Q: The target is a Streptomyces protein of the peptidase inhibitor I36 family, or possibly one domain of it, and the starting design is a 77-residue minibinder.

Target: MTSTRNSRIAAMAAGGVLALTAALGSGAGAASAGERAWAGCERGEICVYSGPGGTGTRCDWYPDDPDWLTGAETCTIRVRSIWNNGEAGGFDDVKFYFDTDYRNYYACARNQWRGETGPDAGVKLRSHRWSKTC

Starting binder: DYIDAVKDIDPEIYEKMKAIESGESSSKEEDLKAILAKLKELQAIAEAAGESVSPELQQASNAIRILLDINGVDPNQ

This is the structural model for those sequences.
């Protein structure tokens, strides 16, 4: 997302309330304009969401992650929906596990699969890895 | 419903899980203990089977782990 930091802030010295009306877009501006199902899942990533249908808080990765609670990206959500937006190829399926270090297999998301885990409360997972097959 | 994976494996445990899921269990703590004991039983069967464990048994074990976790029971205890 690009920001035009230069232009608006300098001009508003006189405007006063214009930023208020534009910024909030009827109080639900982000919800009405910016928020889309499956937002932020880049090509090549495995993405998980706390809400159904690719909504809520997102965690995403390009590589395997042997422990979701450590490392460069931490993911503390209960997973309600998943999108394997990985590129088609050799290791293009994703296996998920209840425990760290790929222990206690939960399920596998095939390449480009999008769907929900099922439980309304979500599923707590701790590791995932790319695989040649489910 | 993910709990359906348990129905053919153990119908009594299945009914306890459904009652907990719907909020209609009158003996929730007792039922959770029985459900955890069932998980241990299924884990022992899976360990004995090694790589021959059936997908149905694995799916039932997964459903049990999920329900226990949602209700604050550590499946690994």
């Amino acid at each position: 997302m690009t920001s035009t930091r230069n232009s608006r802030i300098a001009a508003m010295a006189a405007g006063g309330v214009l930023a208020l009306t534009a910024a909030l877009g009827s109080g639900a501006g982000a919800a009405s304009a910016g928020e889309r199902a499956w937002a932020g899942c880049e090509r090549g990533e495995i993405c998980v969401y706390s809400g159904p249908g690719g909504t809520g808080t997102r965690c995403d990765w390009y590589p395997d992650d042997p422990d979701w609670l450590t490392g460069a990206e931490t993911c503390t959500i209960r997973v309600r929906s998943i999108w394997n937006n990985g590129e088609a190829g050799g290791f293009d399926d994703v296996k998920f596990y209840f425990d760290t270090d790929y222990r206690n297999y939960y399920a596998c998301a095939r390449n480009q699969w999008r769907g929900e885990t099922g439980p309304d409360a979500g599923v707590k997972l701790r590791s995932h890895r790319w695989s040649k097959t489910c | 419903d993910y709990i359906d994976a348990v129905k053919d494996i153990d119908p009594e445990i299945y009914e306890k899980m459904k009652a907990i899921e719907s909020g209609e269990s009158s003996s929730k703590e007792e039922d959770l203990k029985a459900i955890l004991a069932k998980l241990k039983e299924l884990q022992a069967i899976a360990e004995a089977a090694g790589e021959s464990v059936s997908p149905e048994l694995q799916q039932a074990s997964n459903a049990i782990r999920i329900l226990l976790d949602i209700n604050g029971v550590d499946p690994n205890q």

How does the binder sit?

A: It rests mainly on its fourth helix, against a surface made largely of target loops. Binder Asn62, Arg65 and Ile66 gather around target Phe98, with Ile66 also reaching Pro119 and Val123, and Asn62 hydrogen bonding to the backbone of Tyr106. Binder Arg65 and Asp69 form salt bridges with target Asp99 and Arg78, respectively. Binder Ile70 lies against Ala121, and Tyr2, from the first helix, against Pro119. All structures and binding effects here are computed predictions, not experimental findings.

Q: True or false: D69L strengthens binding to the target.

A: False; predicted binding gets much weaker. Binder Asp69 pairs with the positive charge of target Arg78, which leucine cannot do. The candidate has no reliable pose, but the lost salt bridge is a likely cause.

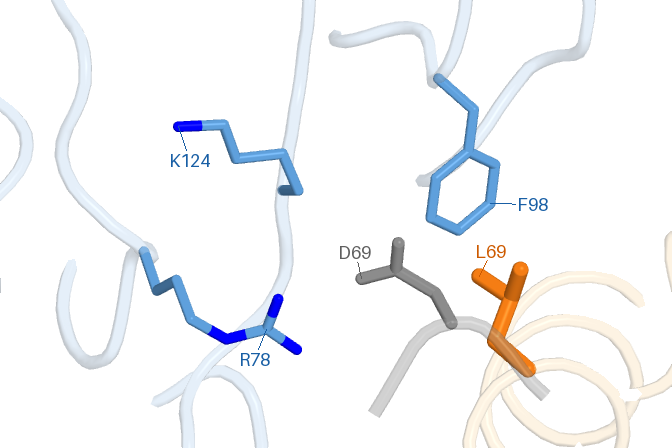
D69L is shown near target Arg78, Phe98 and Lys124, with the old side chain gray, the new one orange and target residues blue. The close-ups each come from a single predicted structure, whose polar contacts are dashed; the discussion ignores those that don't recur across predictions.

Q: Does Q58W make the association less stable?

A: Yes, the modelled association becomes far less stable. Binder Gln58, on the fourth helix, only grazes target Tyr105. A bulky tryptophan may not fit there, though no dependable placement emerges to check that against.

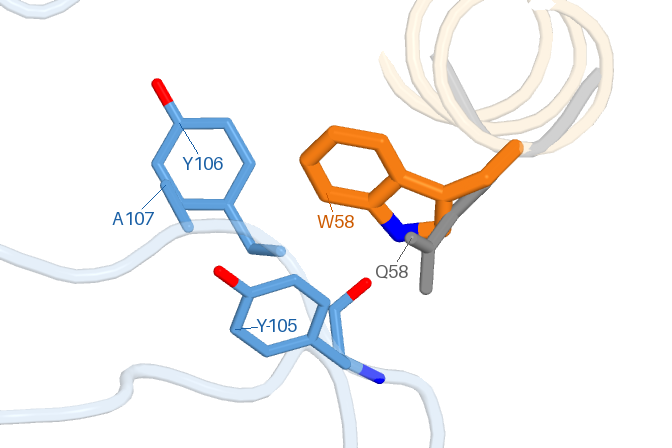
Q58W is overlaid on the parent's pose beside target Tyr105, Tyr106 and Ala107.

Q: Say we put D1S into the binder. Gain, loss or no real change?

A: A predicted gain. The mutation removes a negative charge at the binder's N-terminus, but neither aspartate nor serine keeps steady contact with the target, so the contacts don't explain it. This candidate becomes the parent, the design that further mutations build on.

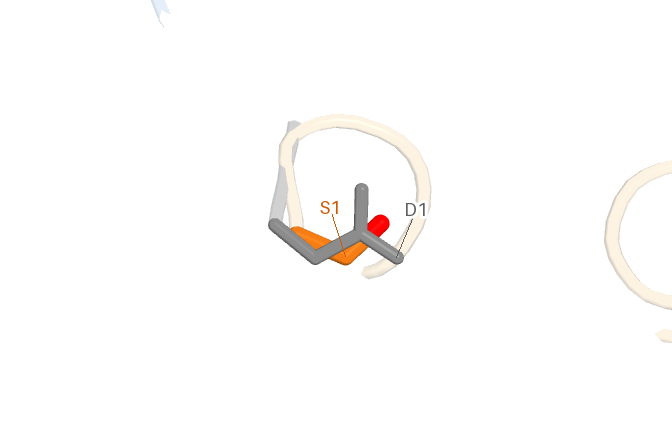
D1S is shown with no target residue close enough to draw.

Q: How does N76D stack up against the parent?

A: Behind it in predicted binding. In the parent, Asn76 in the binder's tail loop hydrogen bonds to target Asp99. Aspartate keeps the shape but brings one negative charge close to another, so repulsion probably replaces attraction.

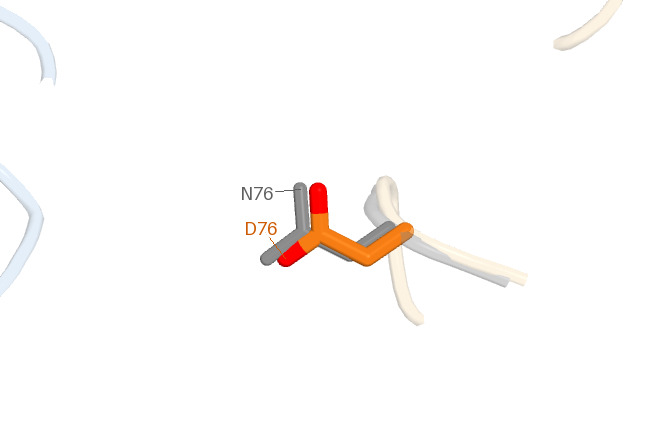
N76D is shown with the parent overlaid on the new pose and no target residue close enough to draw.

Q: Does Y2K+Q58M represent an improvement?

A: No, a large predicted regression, with no convincing pose. In the parent, binder Tyr2 rests on target Pro119, and Gln58 now leans on Tyr105. One mutation removes an aromatic ring and the other a polar amide, and this candidate cannot separate their effects.

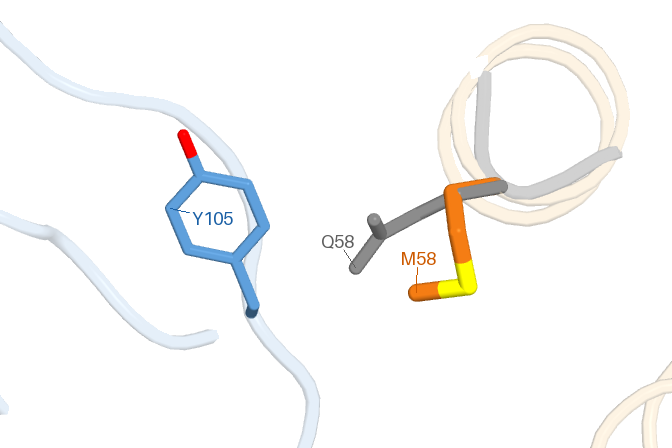
The Q58M mutation of the pair is overlaid on the parent's pose beside target Tyr105.

Q: Your verdict on R65Y: a help, a hindrance or neither?

A: A help, by prediction. In this parent, binder Arg65 lies against target Phe98 and Asn104 without its starting salt bridge. Tyrosine keeps the Phe98 contact and hydrogen bonds to Asp99, while binder Gln59 picks up target Ala14. A ring with a polar tip plausibly suits an aromatic residue next to an acidic one. The parent now carries D1S+R65Y.

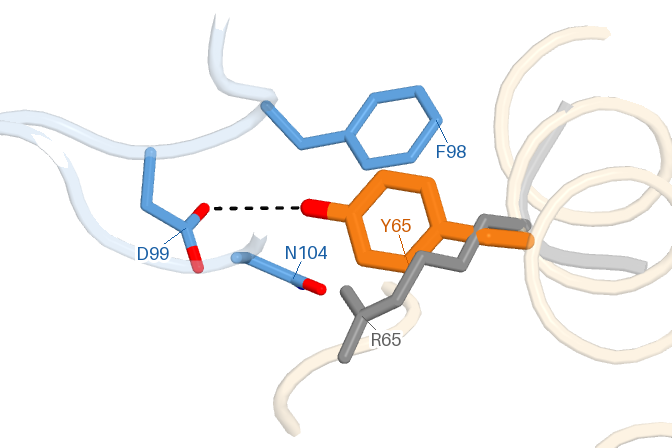
R65Y is shown near target Phe98, Asp99 and Asn104, with the parent overlaid on the new pose.

Q: True or false: S61Y strengthens binding.

A: False; computed binding gets much weaker. Binder Ser61, on the fourth helix, has no steady target contact to lose, and the tyrosine candidate cannot be placed with confidence. The contacts leave the cause open.

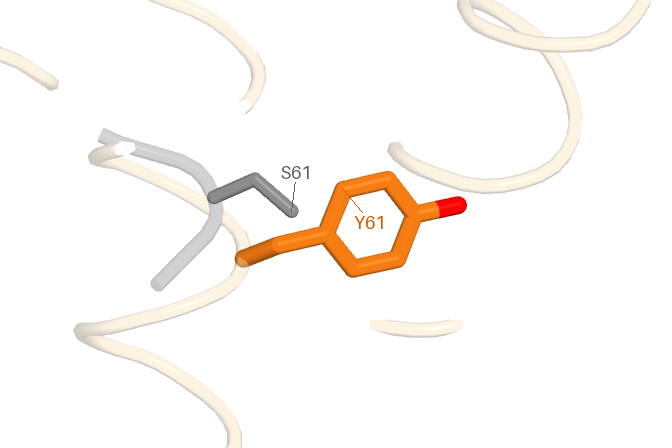
S61Y is shown with no target residue close enough to draw.

Q: Does Y2Q make the association less stable?

A: Yes, far less stable in the prediction, and the pose becomes uncertain. Binder Tyr2 lies against target Pro119, and aromatic rings often pair well with proline. Glutamine lacks that flat face, as does the lysine in Y2K+Q58M, which suggests that the ring matters.

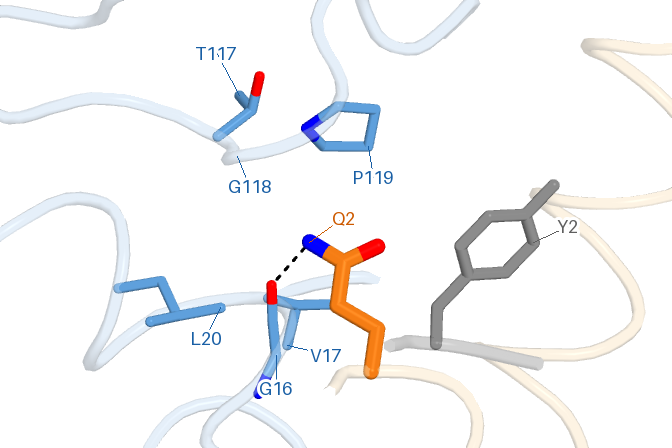
Y2Q is shown with target Pro119 and nearby residues, including Val17, Leu20 and Thr117.

Q: Suppose the binder carries I70F. Gain, loss or no real change?

A: A predicted loss. Binder Ile70 touches target Ala121, while phenylalanine also reaches Arg78 and Pro119. Further along the helix, binder Gln58 gains packing and a backbone hydrogen bond with target Tyr105, Asn62 settles against Tyr106, and Gln59 and Asn62 leave Ala14. The wider contact doesn't pay off, perhaps because the ring crowds the site near the Arg78 salt bridge.

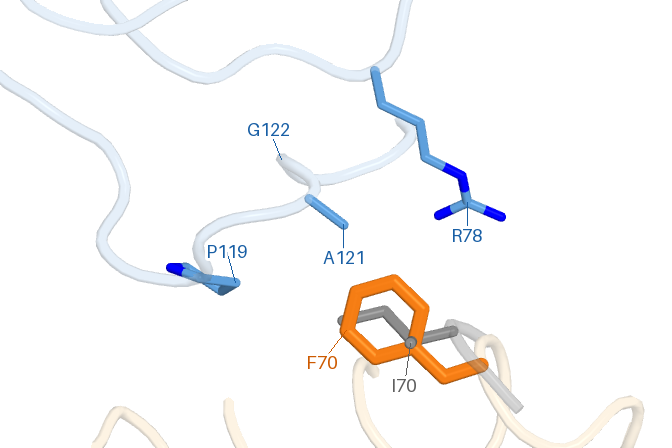
I70F is shown among target Arg78, Pro119, Ala121 and Gly122.

Q: How does V53A+S61Y compare with the parent?

A: Far behind it in modelled binding. Neither Val53, in a binder loop, nor Ser61 steadily touches the target in the parent, and the candidate has no trustworthy pose. Trimming the valine does not offset the loss seen with S61Y alone.

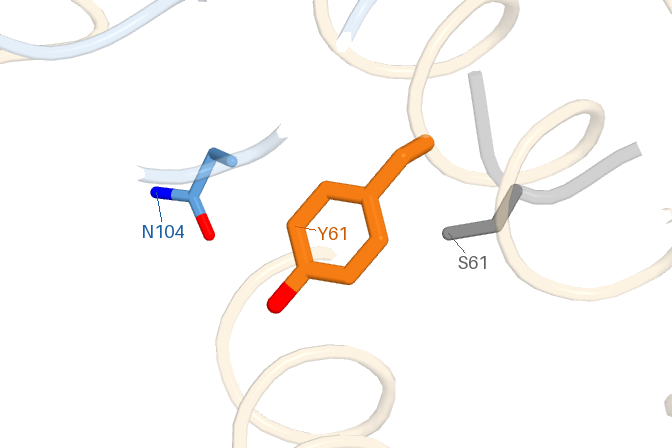
The S61Y mutation of V53A+S61Y is shown beside target Asn104.

Q: Is L36K+S61Y an improvement?

A: Yes, a predicted improvement. Where binder Ser61 had no steady partner, Tyr61 lies against target Phe98 and Asn104 and hydrogen bonds to the latter. Binder Gln58 gains packing and a backbone hydrogen bond with target Tyr105, Asn62 meets the Tyr106 residue more closely, and Gln59 and Asn62 leave Ala14.

Position 36, on the binder's third helix, has no steady target contact as leucine or lysine. Yet S61Y alone fares badly on the same parent, so Lys36 may act indirectly, in a way the contacts don't reveal. The gain belongs to the pair, and both mutations join the parent.

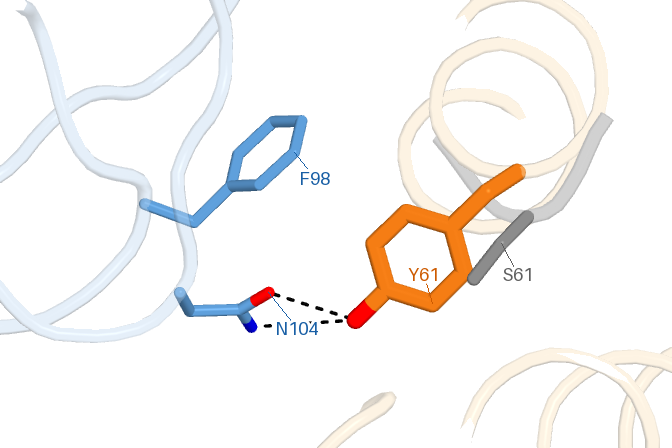
The S61Y mutation of L36K+S61Y is shown beside target Phe98 and Asn104.

Q: Is N62D a help, a hindrance or neither?

A: A severe hindrance in the prediction, leaving no reliable pose. Binder Asn62 nestles against target Phe98 and Tyr106 and hydrogen bonds to the Tyr106 backbone. Aspartate lacks the amide's hydrogen bond donor and would bring a charge into an aromatic setting, and either could account for the loss.

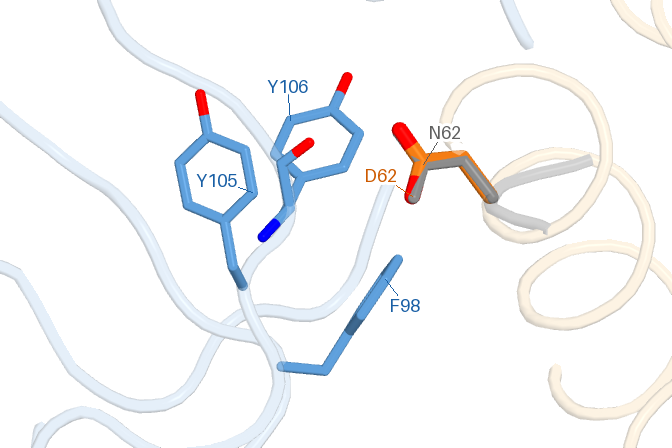
N62D is overlaid on the parent's pose near target Phe98, Tyr105 and Tyr106.

Q: True or false: Q58S strengthens binding.

A: False; binding is expected to weaken. Binder Gln58 packs against target Tyr105 and hydrogen bonds to its backbone, whereas serine, probably too short, does neither. The pose shifts, with binder Tyr61 losing target Phe98 and Asn62 losing its packing on Tyr106. Binder Tyr65 regains a hydrogen bond to Asp99 that is absent in this parent, apparently without making up the difference.

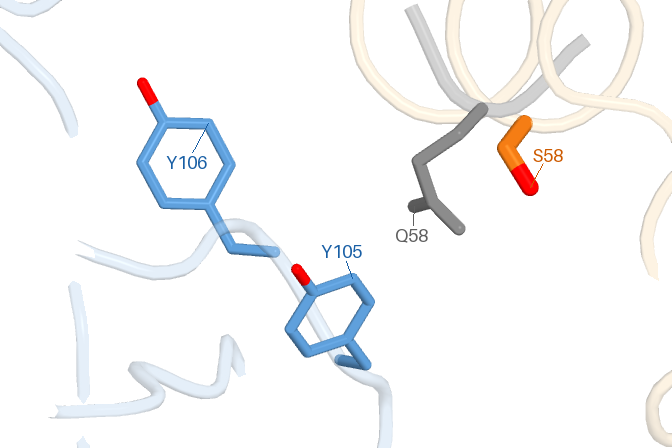
Q58S is shown beside target Tyr105 and Tyr106.

Q: Does I66L+I70A make the association less stable?

A: Yes, predicted stability drops sharply, and the pose moves. Binder Leu66 still meets target Phe98, Pro119 and Val123, as isoleucine does, but Ala70 loses contact with Ala121. That gap is a plausible cause, although leucine's different branching could also matter, and neither mutation is seen alone.

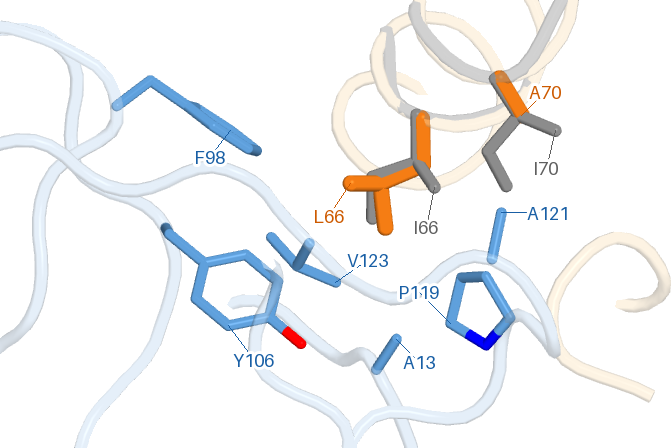
I66L+I70A is shown near target residues including Phe98, Pro119, Ala121 and Val123, with the parent overlaid on the new pose.

Q: Say we introduce Q58M by itself. Gain, loss or no real change?

A: A large predicted loss. Methionine has roughly glutamine's reach but no amide, and it keeps no steady contact with target Tyr105. As with serine, binder Tyr61 loses target Phe98 while Tyr65 bonds to Asp99. Length alone seems insufficient, and tryptophan's earlier result suggests that bulk is no substitute for the amide either.

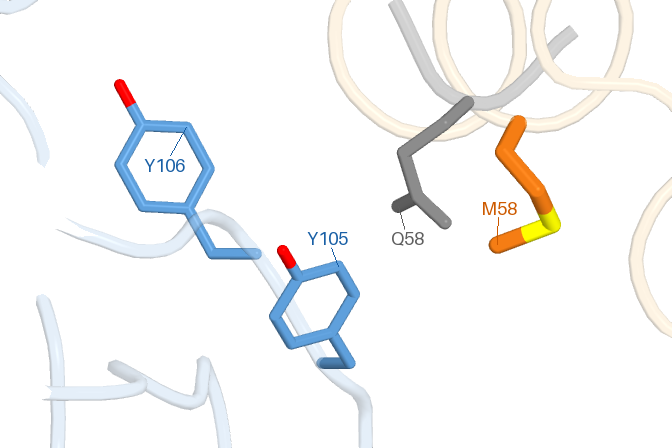
Q58M is shown beside target Tyr105 and Tyr106.

Q: How does N76Y stack up against the parent?

A: Roughly level in predicted binding. Like binder Asn76, tyrosine hydrogen bonds to target Asp99. It also packs against that residue and bonds to Asn104, with a shift in pose, but these additions bring no clear gain. The parent keeps Asn76.

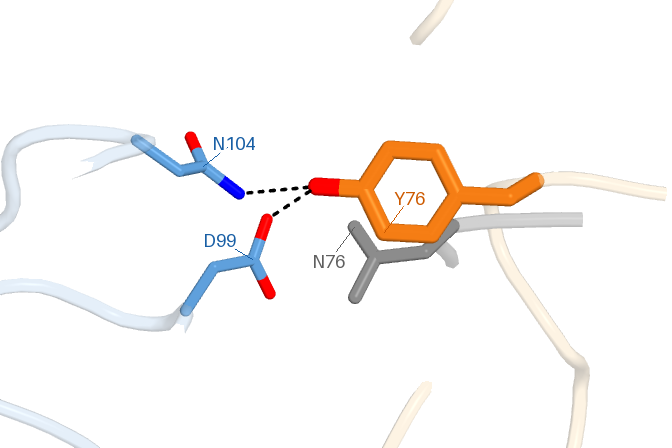
N76Y is shown near target Asp99 and Asn104, with the parent overlaid on the new pose.

Q: Which design is best overall?

A: The one carrying D1S+L36K+S61Y+R65Y. Its predicted binding is far better than the starting design's, and its interface is modelled with confidence.

Final binder: SYIDAVKDIDPEIYEKMKAIESGESSSKEEDLKAIKAKLKELQAIAEAAGESVSPELQQAYNAIYILLDINGVDPNQ

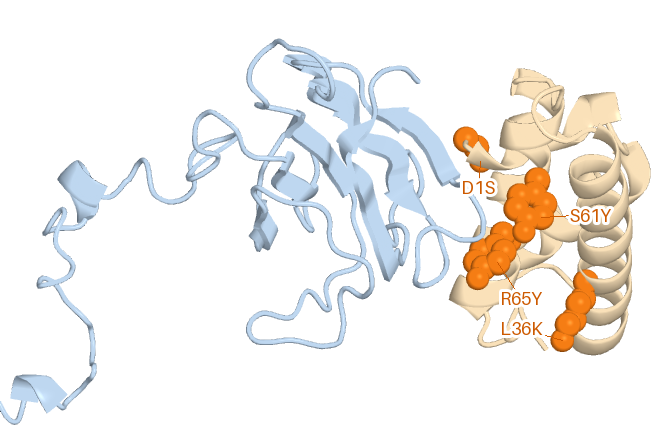
The whole final complex is shown with the target pale blue, the binder pale orange and side chains that differ from the start as orange spheres.

Q: What does this target want from a binder?

A: The predictions favor a fourth helix that surrounds target Phe98 with uncharged side chains: tyrosines at binder positions 61 and 65, asparagine at 62 and a branched hydrophobic residue, here isoleucine, at 66. Tyr61 is favored only together with Lys36, which, like Ser1, has no target contact to explain its role.

Around that center, they favor the amides of binder Gln58 and Asn62 for the backbone of target Tyr105 and Tyr106, an acid at 69 opposite Arg78, a medium-sized hydrophobic side chain at 70 against Ala121, and an aromatic ring at 2 on Pro119. Binder position 76 accepts a neutral hydrogen bond donor, asparagine or tyrosine, facing target Asp99.

They argue against negative charge at binder positions 62 and 76, giving up Gln58, Asp69 or the ring at 2, enlarging Ile70 to phenylalanine, and combining Leu66 with Ala70. Extra contact alone does not ensure better predicted binding.